Mutating a minibinder against a Uma2 family endonuclease

The target is a bacterial Uma2 family endonuclease: METMPALKTKMKMTAVDFYNLPNHGGHHELVKGEIVPMSPAGTQHGKIAMRIGAFMWRYVEEHNLGEVYAAETGFTIEEDPDTVRAPDAAFVARDRIPAEGEPAGFWKIAPDLVVEVVSPFDQIGDVQAKITEYLQAGVRLVWLVEPQTRTVTVYKSLDDVRILLREDTLDGGKVLPGFTLPLANLFR

The starting minibinder is: MTEEEQEEFDAVRITRLALYAAINVLEIRGKGNKKLAKKLIKEFKEMLEILEKRAEELAEKMR

Folding the sequences together gives this model.
């Protein structure tokens, strides 16, 4: 049986090592070479994540803007040490998708748009760190969706933030031109 | 948790997000008056600690 040194070695994993774990590191993320567990989503989380993904997907398909990826899709957003995040939804613009298709395994790319659906029990500091990681990696737009408060916080950058309330309309800005979604429809 | 306590919990979480945004603004755009920016960032971080404690208290009532 391996001792503590072997356990500490696993804590400094690469994205390739992480992908090669059983179930490709399912129910976990990799943060600066350390494995971080993810809790199973609740039913409200799953419902809202499905809805926003579906609204995004339909719009993106209708306008041939790119591709939308569902939860558990891993994106390597930092290297040395590696960080692999699995946002609840992501959009990548058409011109960034290789002609031969998406790579096998985790994609070394910062999506153009990331959606994170959170619960009231998530630590806000951890959520803020994740948003910072996305934006620093080059994600152009982050939607932080909170079903309990029926709000969406829109990050165009760390210093360009707008909190949308349930009577507001979410728009895609320059990243998804023309996309709109009334929050009343999202949180129905 | 009562409806009133639920509303407080929601407000606390939204306020914390706003404080993080304010800290980011001061870190990125506060260089014209670094002394004031550092003071405000410190005070906002202290406020975040207070709000986190209150959020934890309220969260215990939800369990």
């Amino acid at each position: 049986m391996e001792t503590m040194p072997a356990l500490k070695t696993k804590m400094k994993m690469t994205a390739v090592d992480f992908y090669n774990l059983p179930n490709h590191g399912g129910h976990h993320e990799l943060v600066k070479g350390e494995i971080v567990p993810m809790s199973p989503a609740g039913t409200q989380h799953g419902k809202i994540a499905m809805r926003i993904g579906a609204f995004m997907w339909r719009y993106v398909e209708e306008h041939n803007l790119g591709e939308v990826y569902a939860a558990e899709t891993g994106f390597t957003i930092e290297e040395d040490p590696d960080t692999v995040r699995a946002p609840d939804a992501a959009f990548v613009a058409r011109d960034r998708i290789p002609a031969e298709g998406e790579p096998a395994g985790f994609w070394k790319i910062a999506p153009d748009l990331v959606v994170e659906v959170v619960s009231p029990f998530d630590q806000i500091g951890d959520v803020q760190a994740k948003i910072t990681e996305y934006l620093q990696a080059g994600v152009r737009l982050v939607w932080l969706v909170e079903p309990q408060t029926r709000t969406v916080t829109v990050y165009k950058s760390l210093d360009d933030v707008r909190i949308l309330l349930r009577e507001d309309t979410l728009d895609g800005g320059k990243v998804l031109p023309g996309f709109t979604l009334p929050l009343a429809n999202l949180f129905r | 948790m009562t409806e009133e306590e639920q509303e407080e919990f929601d407000a606390v979480r939204i306020t914390r997000l706003a404080l993080y945004a304010a800290i980011n603004v001061l870190e990125i755009r506060g260089k014209g008056n670094k002394k004031l920016a550092k003071k405000l960032i410190k005070e906002f971080k202290e406020m975040l600690e207070i709000l986190e404690k209150r959020a934890e208290e309220l969260a215990e009532k939800m369990r």

Every structure and every change in binding described here is computed by a model, not measured.

Does the binder mutation M47->E earn a place by improving predicted binding? It doesn't; binding is about flat. A hydrophobic side chain on helix 2 becomes an acid, but neither version settles into a reliable position on the target, so there are no contacts to compare. The starting design remains the baseline.

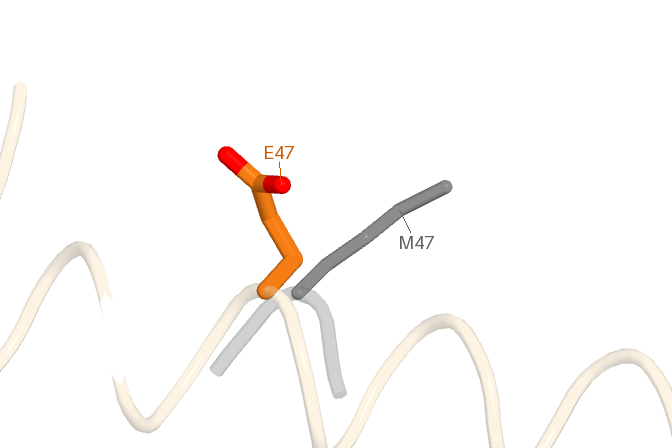
M47->E, with the old side chain gray and the new one orange; target residues are blue in close-ups, but none is near enough to draw here. The close-ups each come from a single predicted structure, whose polar contacts are dashed; only those that persist from model to model count as bonds in the text.

Is Q6->N/A21->S/R29->M predicted to bind more strongly than the baseline? No, more weakly. Along helix 1, this variant shortens an amide, adds a hydroxyl and removes a positive charge. Its placement is still uncertain, and no single mutation can be blamed.

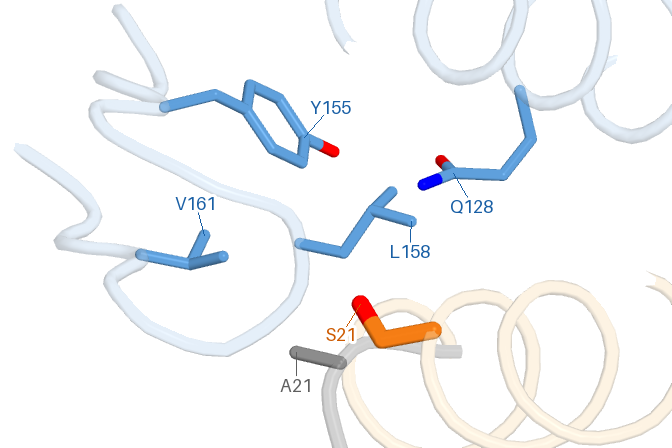
A21->S with target residues Q128, Y155, L158 and V161.

Would D10->E/I14->A/V25->A impair recognition of the target? Yes, modelled recognition suffers. Helix 1 gets a longer acid and two hydrophobic side chains are trimmed. Losing nonpolar surface may matter, but there is no dependable complex to check this against.

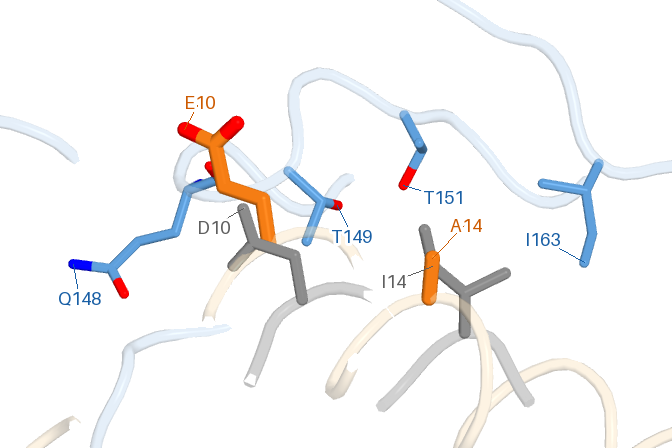
D10->E/I14->A with target residues Q148, T149, T151 and I163.

Does I14->N qualify as an improvement? It doesn't; predicted binding goes down. The docking remains unresolved, but this lone mutation suggests that binder position 14 prefers a hydrophobic side chain to a polar amide.

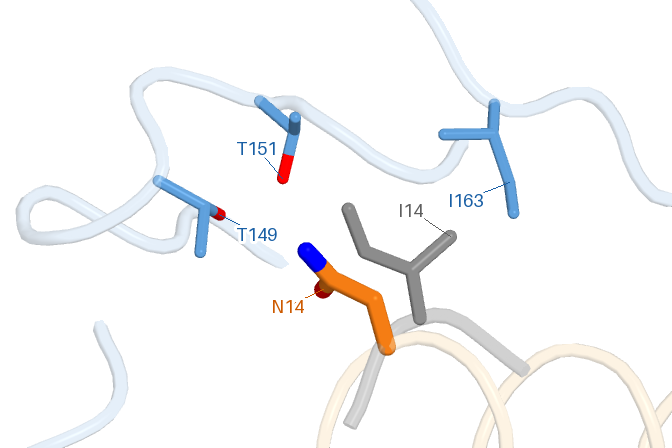
I14->N with target residues T149, T151 and I163.

Is the D10->T variant a stronger binder than the baseline? Yes, it is predicted to be far stronger. The binder now takes a well-defined position, with T10 on helix 1 resting against the target's T149. A small, neutral side chain may fit there more easily, though without a reliable earlier structure that is a guess. This variant becomes the baseline.

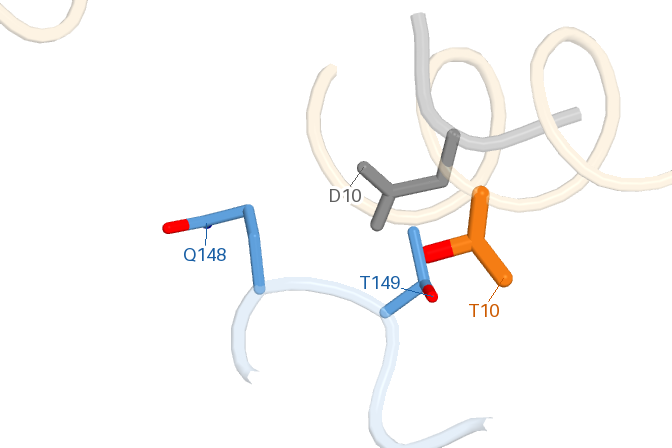
D10->T with target residues Q148 and T149.

Would E8->D/T10->D/R16->Q impair recognition? No, predicted recognition improves greatly. The restored D10 still lies against target T149 and adds a salt bridge to target R166, which threonine cannot make. Also on helix 1, position 8 has no lasting target contact before or after, and Q16 leans on target I124 as R16 did.

The starting design also had D10, so aspartate alone cannot explain the gain. Perhaps removing a positive charge beside the hydrophobic I124 helps the helix settle and lets the salt bridge form, but the effects of positions 8 and 16 are not separated. All three mutations carry forward into the new baseline.

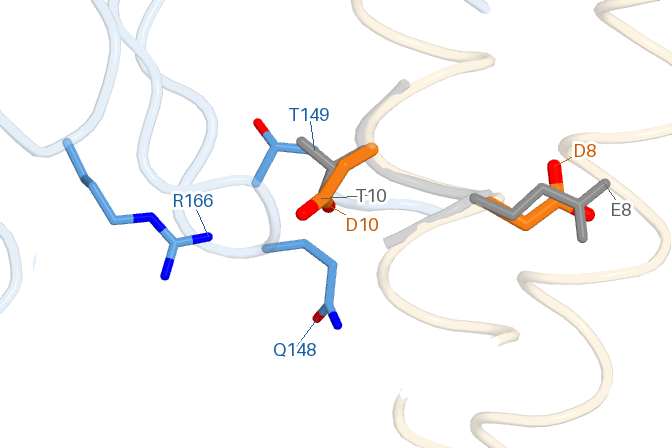
E8->D/T10->D with target residues Q148, T149 and R166.

If only gains are worth keeping, does I28->Y make the cut? It doesn't; computed binding falls. Both side chains sit on helix 1 against the target's loop residues L158 and D159, so the contacts don't explain the loss. The larger ring may simply fit less well.

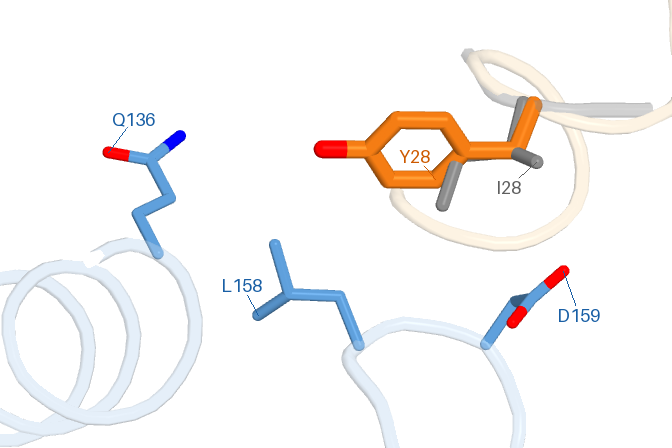
I28->Y with target residues Q136, L158 and D159.

Is N24->M expected to bind more tightly than the baseline? No, less tightly. On helix 1, N24 both touches target L158 and hydrogen bonds to its backbone. Methionine keeps the touch but has no amide for the bond, which probably accounts for the drop.

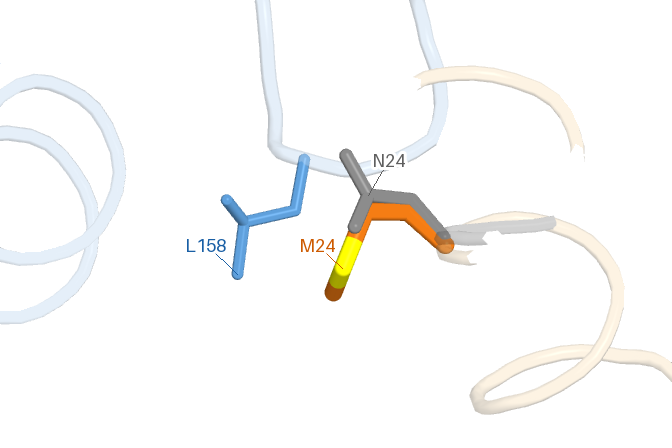
N24->M with target residue L158.

Would E52->S hurt recognition of the target? No, it stays about steady in the model. E52 on helix 2 only grazes target Q123 and G125, while serine hydrogen bonds to Q123. The new bond brings no clear benefit, perhaps because water serves these polar groups just as well, and the baseline keeps E52.

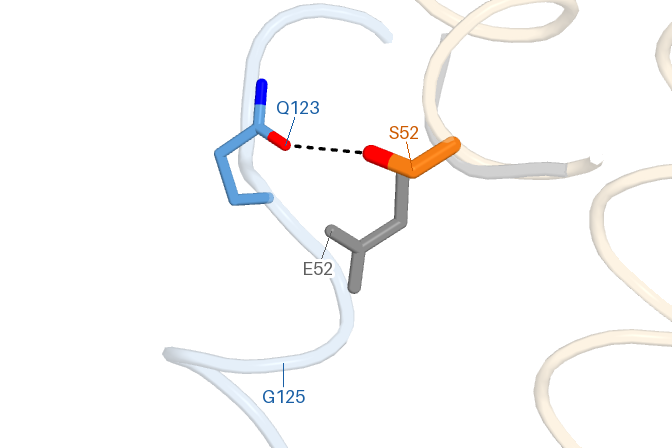
E52->S with target residues Q123 and G125.

Does Q6->N/D10->M/I14->K count as a gain? It doesn't; predicted binding falls sharply, and the binder can no longer be placed reliably. In the baseline, Q6 hydrogen bonds to the side chain and backbone of target Q148, D10 pairs with target R166, and I14 rests on target T151. A shorter amide, a lost acid and a new positive charge could each disturb this stretch of helix 1.

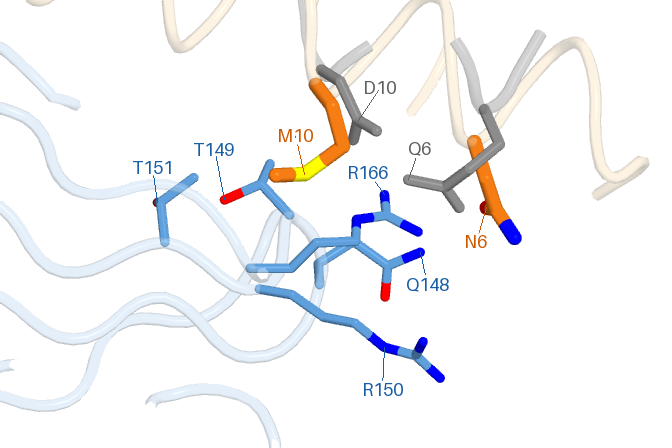
Q6->N/D10->M, laid onto the earlier design's pose, with target residues Q148, T149, R150, T151 and R166.

Is Y20->W a stronger binder than the baseline? No, the two are predicted to be roughly equivalent. Y20, on helix 1, covers I124, G125 and Q128 on a target helix. Tryptophan keeps G125 and Q128 but loses I124. Another large aromatic ring seems acceptable over the space that glycine leaves open, but Y20 stays.

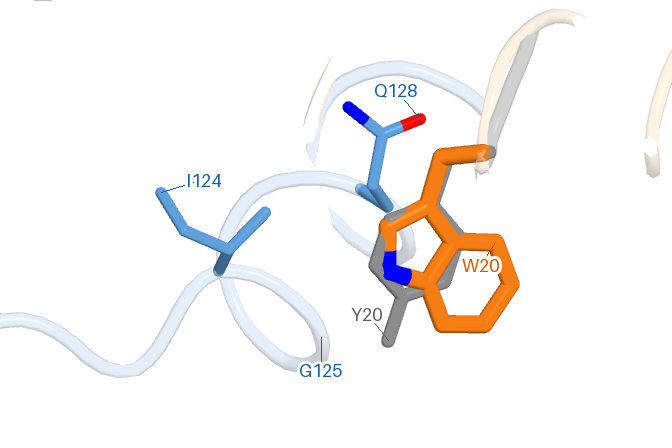
Y20->W with target residues I124, G125 and Q128.

Would F9->M/Y20->H/E56->Y impair recognition? Yes, the predicted loss is large. The binder's F9 nestles against target P120, Q148 and T149, whereas methionine only brushes the first two. H20 retains just target Q128, and Y56 on helix 2 gives up the hydrogen bond to target Q123. Even the unchanged binder residue R13 loses its bond to the P120 backbone, so the damage looks widely spread.

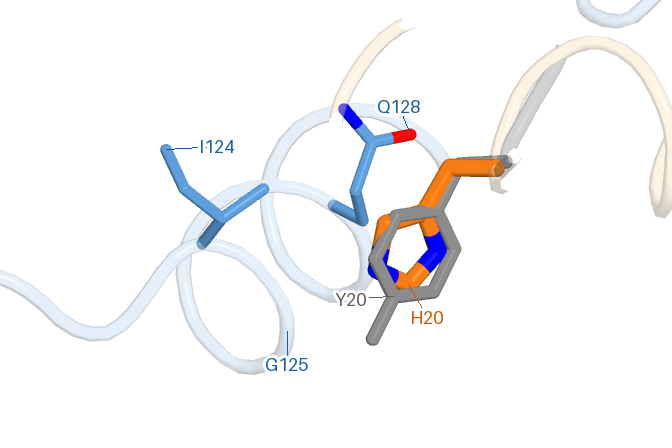
Y20->H with target residues I124, G125 and Q128.

Does Q6->R/R29->H/M62->D qualify as an improvement? It doesn't; modelled binding drops steeply. R6 loses glutamine's hydrogen bonds to target Q148. H29 trades a salt bridge with target D159 for a hydrogen bond and some packing, and binder V25 loses contact with D159. On helix 2, D62 leaves methionine's place against target P120 and Q148 and merely skims F121. An acid probably suits that largely nonpolar spot poorly, though any of the three mutations may contribute.

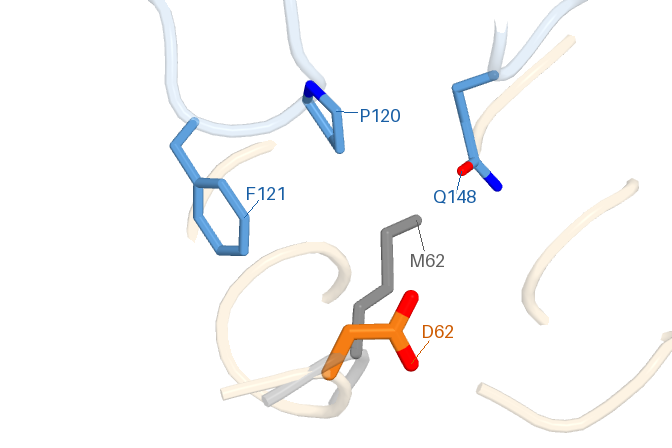
M62->D with target residues P120, F121 and Q148.

Is Y20->L/R29->Q/E56->D predicted to be stronger than the baseline? No, weaker. L20 reaches target I124 and Q128 but not G125, and Q29 replaces the salt bridge to target D159 with a hydrogen bond. D56 still bonds to target Q123, and binder L17 gains contact with I124. That gain apparently cannot offset the other changes, with the lost ring and lost charge the likeliest costs.

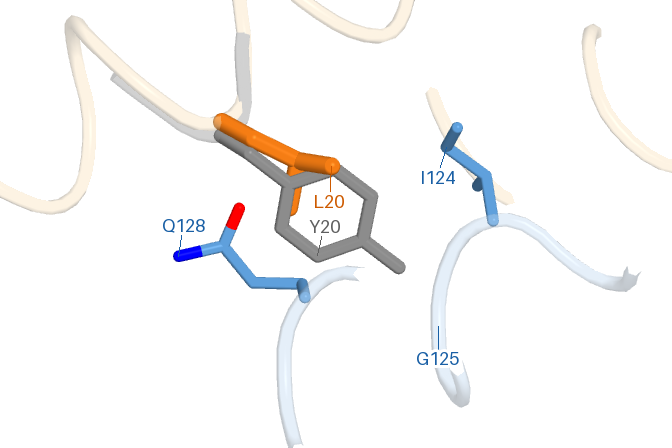
Y20->L with target residues I124, G125 and Q128.

Would Y20->D weaken recognition of the target? Yes, the model says it would. Aspartate keeps contact with target Q128 but loses I124 and G125. Since tryptophan is tolerated, the likely need here is a broad surface that a short, charged side chain cannot supply.

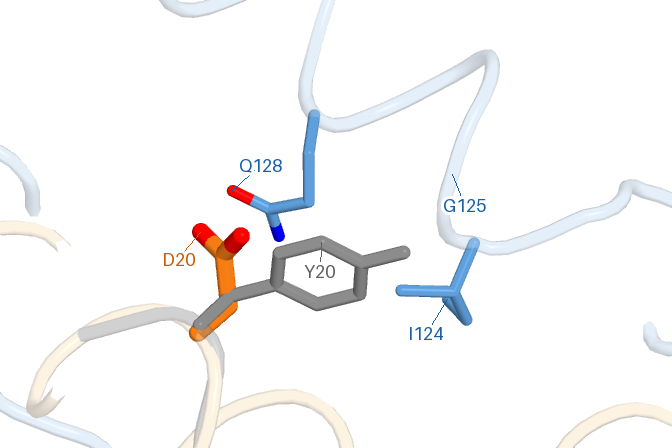
Y20->D with target residues I124, G125 and Q128.

Does V25->Y/E56->Q/A59->Y earn a place? It doesn't; predicted binding is far lower. Despite its size, Y25 makes less contact with target D159 than valine does. Q56 loses the hydrogen bond to target Q123 and only skirts the loop from P120 to Q123. Y59 meets target P120 and F121 just as alanine does. The added bulk may hold the binder's helices away from the surface.

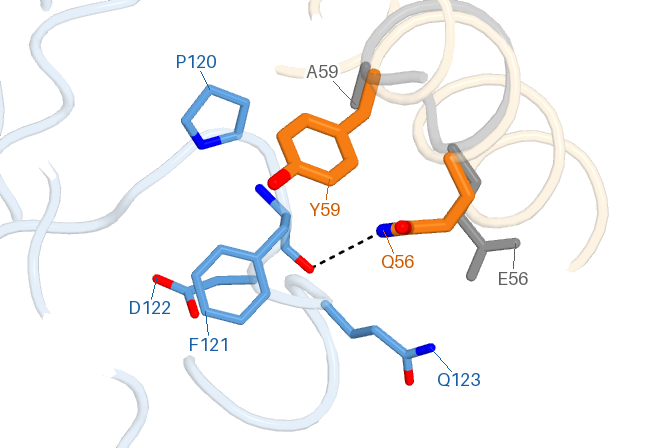
E56->Q/A59->Y with target residues P120, F121, D122 and Q123.

Is R13->Q/L17->Q/E56->D a stronger binder than the baseline? No, it is predicted to be far weaker, with no trustworthy docking. The baseline's R13 forms a salt bridge with target E146, hydrogen bonds to the P120 backbone and lies against I124 and T149. Binder L17 lightly touches a mostly hydrophobic target patch that includes L144, Y155 and I163. D56 kept its hydrogen bond in an earlier variant, so the two glutamines on helix 1 are the likelier causes.

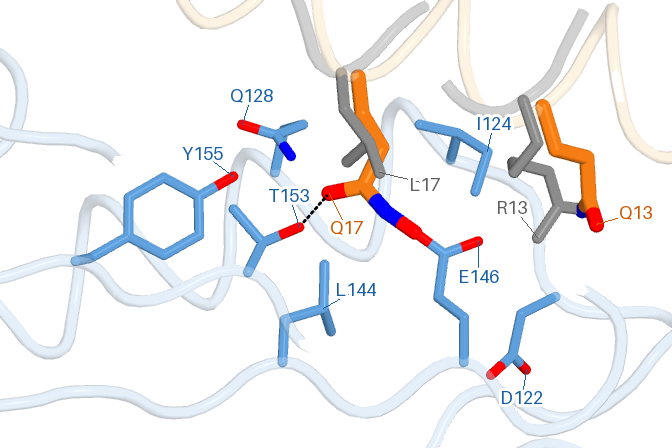
R13->Q/L17->Q with target residues including I124, L144, E146 and Y155.

Would L17->E/A21->D/E52->W impair recognition? Yes, severely in the prediction, and the binder's placement again becomes uncertain. Acids replace L17, beside that hydrophobic patch, and A21, which sits against target V161. Burying charges there would plausibly be costly. Tryptophan also adds bulk where E52 had only glancing contact with target Q123 and G125, and its share of the loss is unknown.

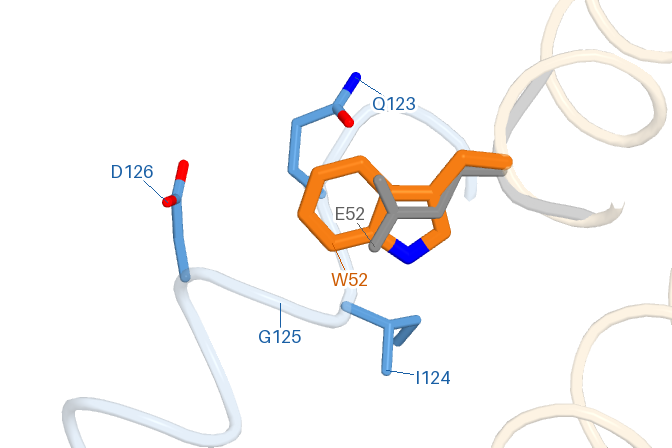
E52->W, laid onto the earlier design's pose, with target residues Q123, I124, G125 and D126.

The best design overall is the baseline reached through D10->T and then E8->D/T10->D/R16->Q: MTEEEQEDFDAVRITQLALYAAINVLEIRGKGNKKLAKKLIKEFKEMLEILEKRAEELAEKMR

Because position 10 returns to aspartate, it differs from the start only by E8->D/R16->Q. It nevertheless has a confidently modelled interface and far better predicted binding.

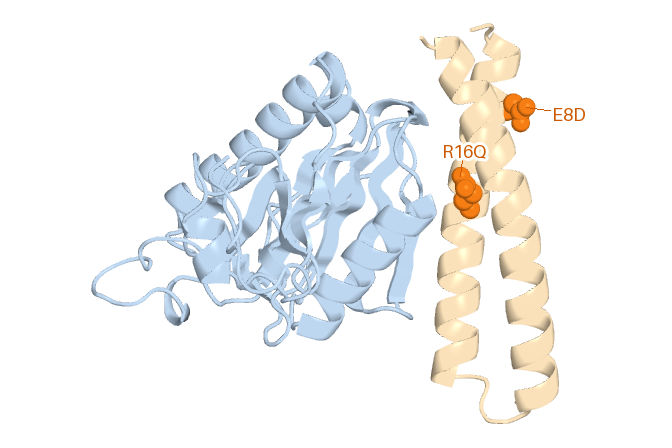
The final complex, with the target pale blue, the binder pale orange and the side chains changed by E8->D/R16->Q as orange spheres.

The predictions favor a binder whose first helix carries most of the interface and matches the target's charges: D10 for target R166, R13 for target E146 and R29 for target D159. They also favor amides at binder Q6 and N24, which hydrogen bond to target Q148 and the L158 backbone. Among these, the binder does best with large aromatic rings at 9 and 20, aliphatic side chains at 14, 17 and 28, compact nonpolar ones at 21 and 25, and possibly a neutral residue at 16. From the binder's second helix and tail, E56 bonds to target Q123, while A59, M62 and R63 cover the loop at target P120 and F121.

The clearest things to avoid, each tested alone, are asparagine at binder position 14, a short acid at 20, methionine at 24 and tyrosine at 28. Less certainly, since the evidence comes from combined mutations, the predictions also argue against breaking the salt bridges, putting acids at 17, 21 or 62, and adding bulk at 25 or 59.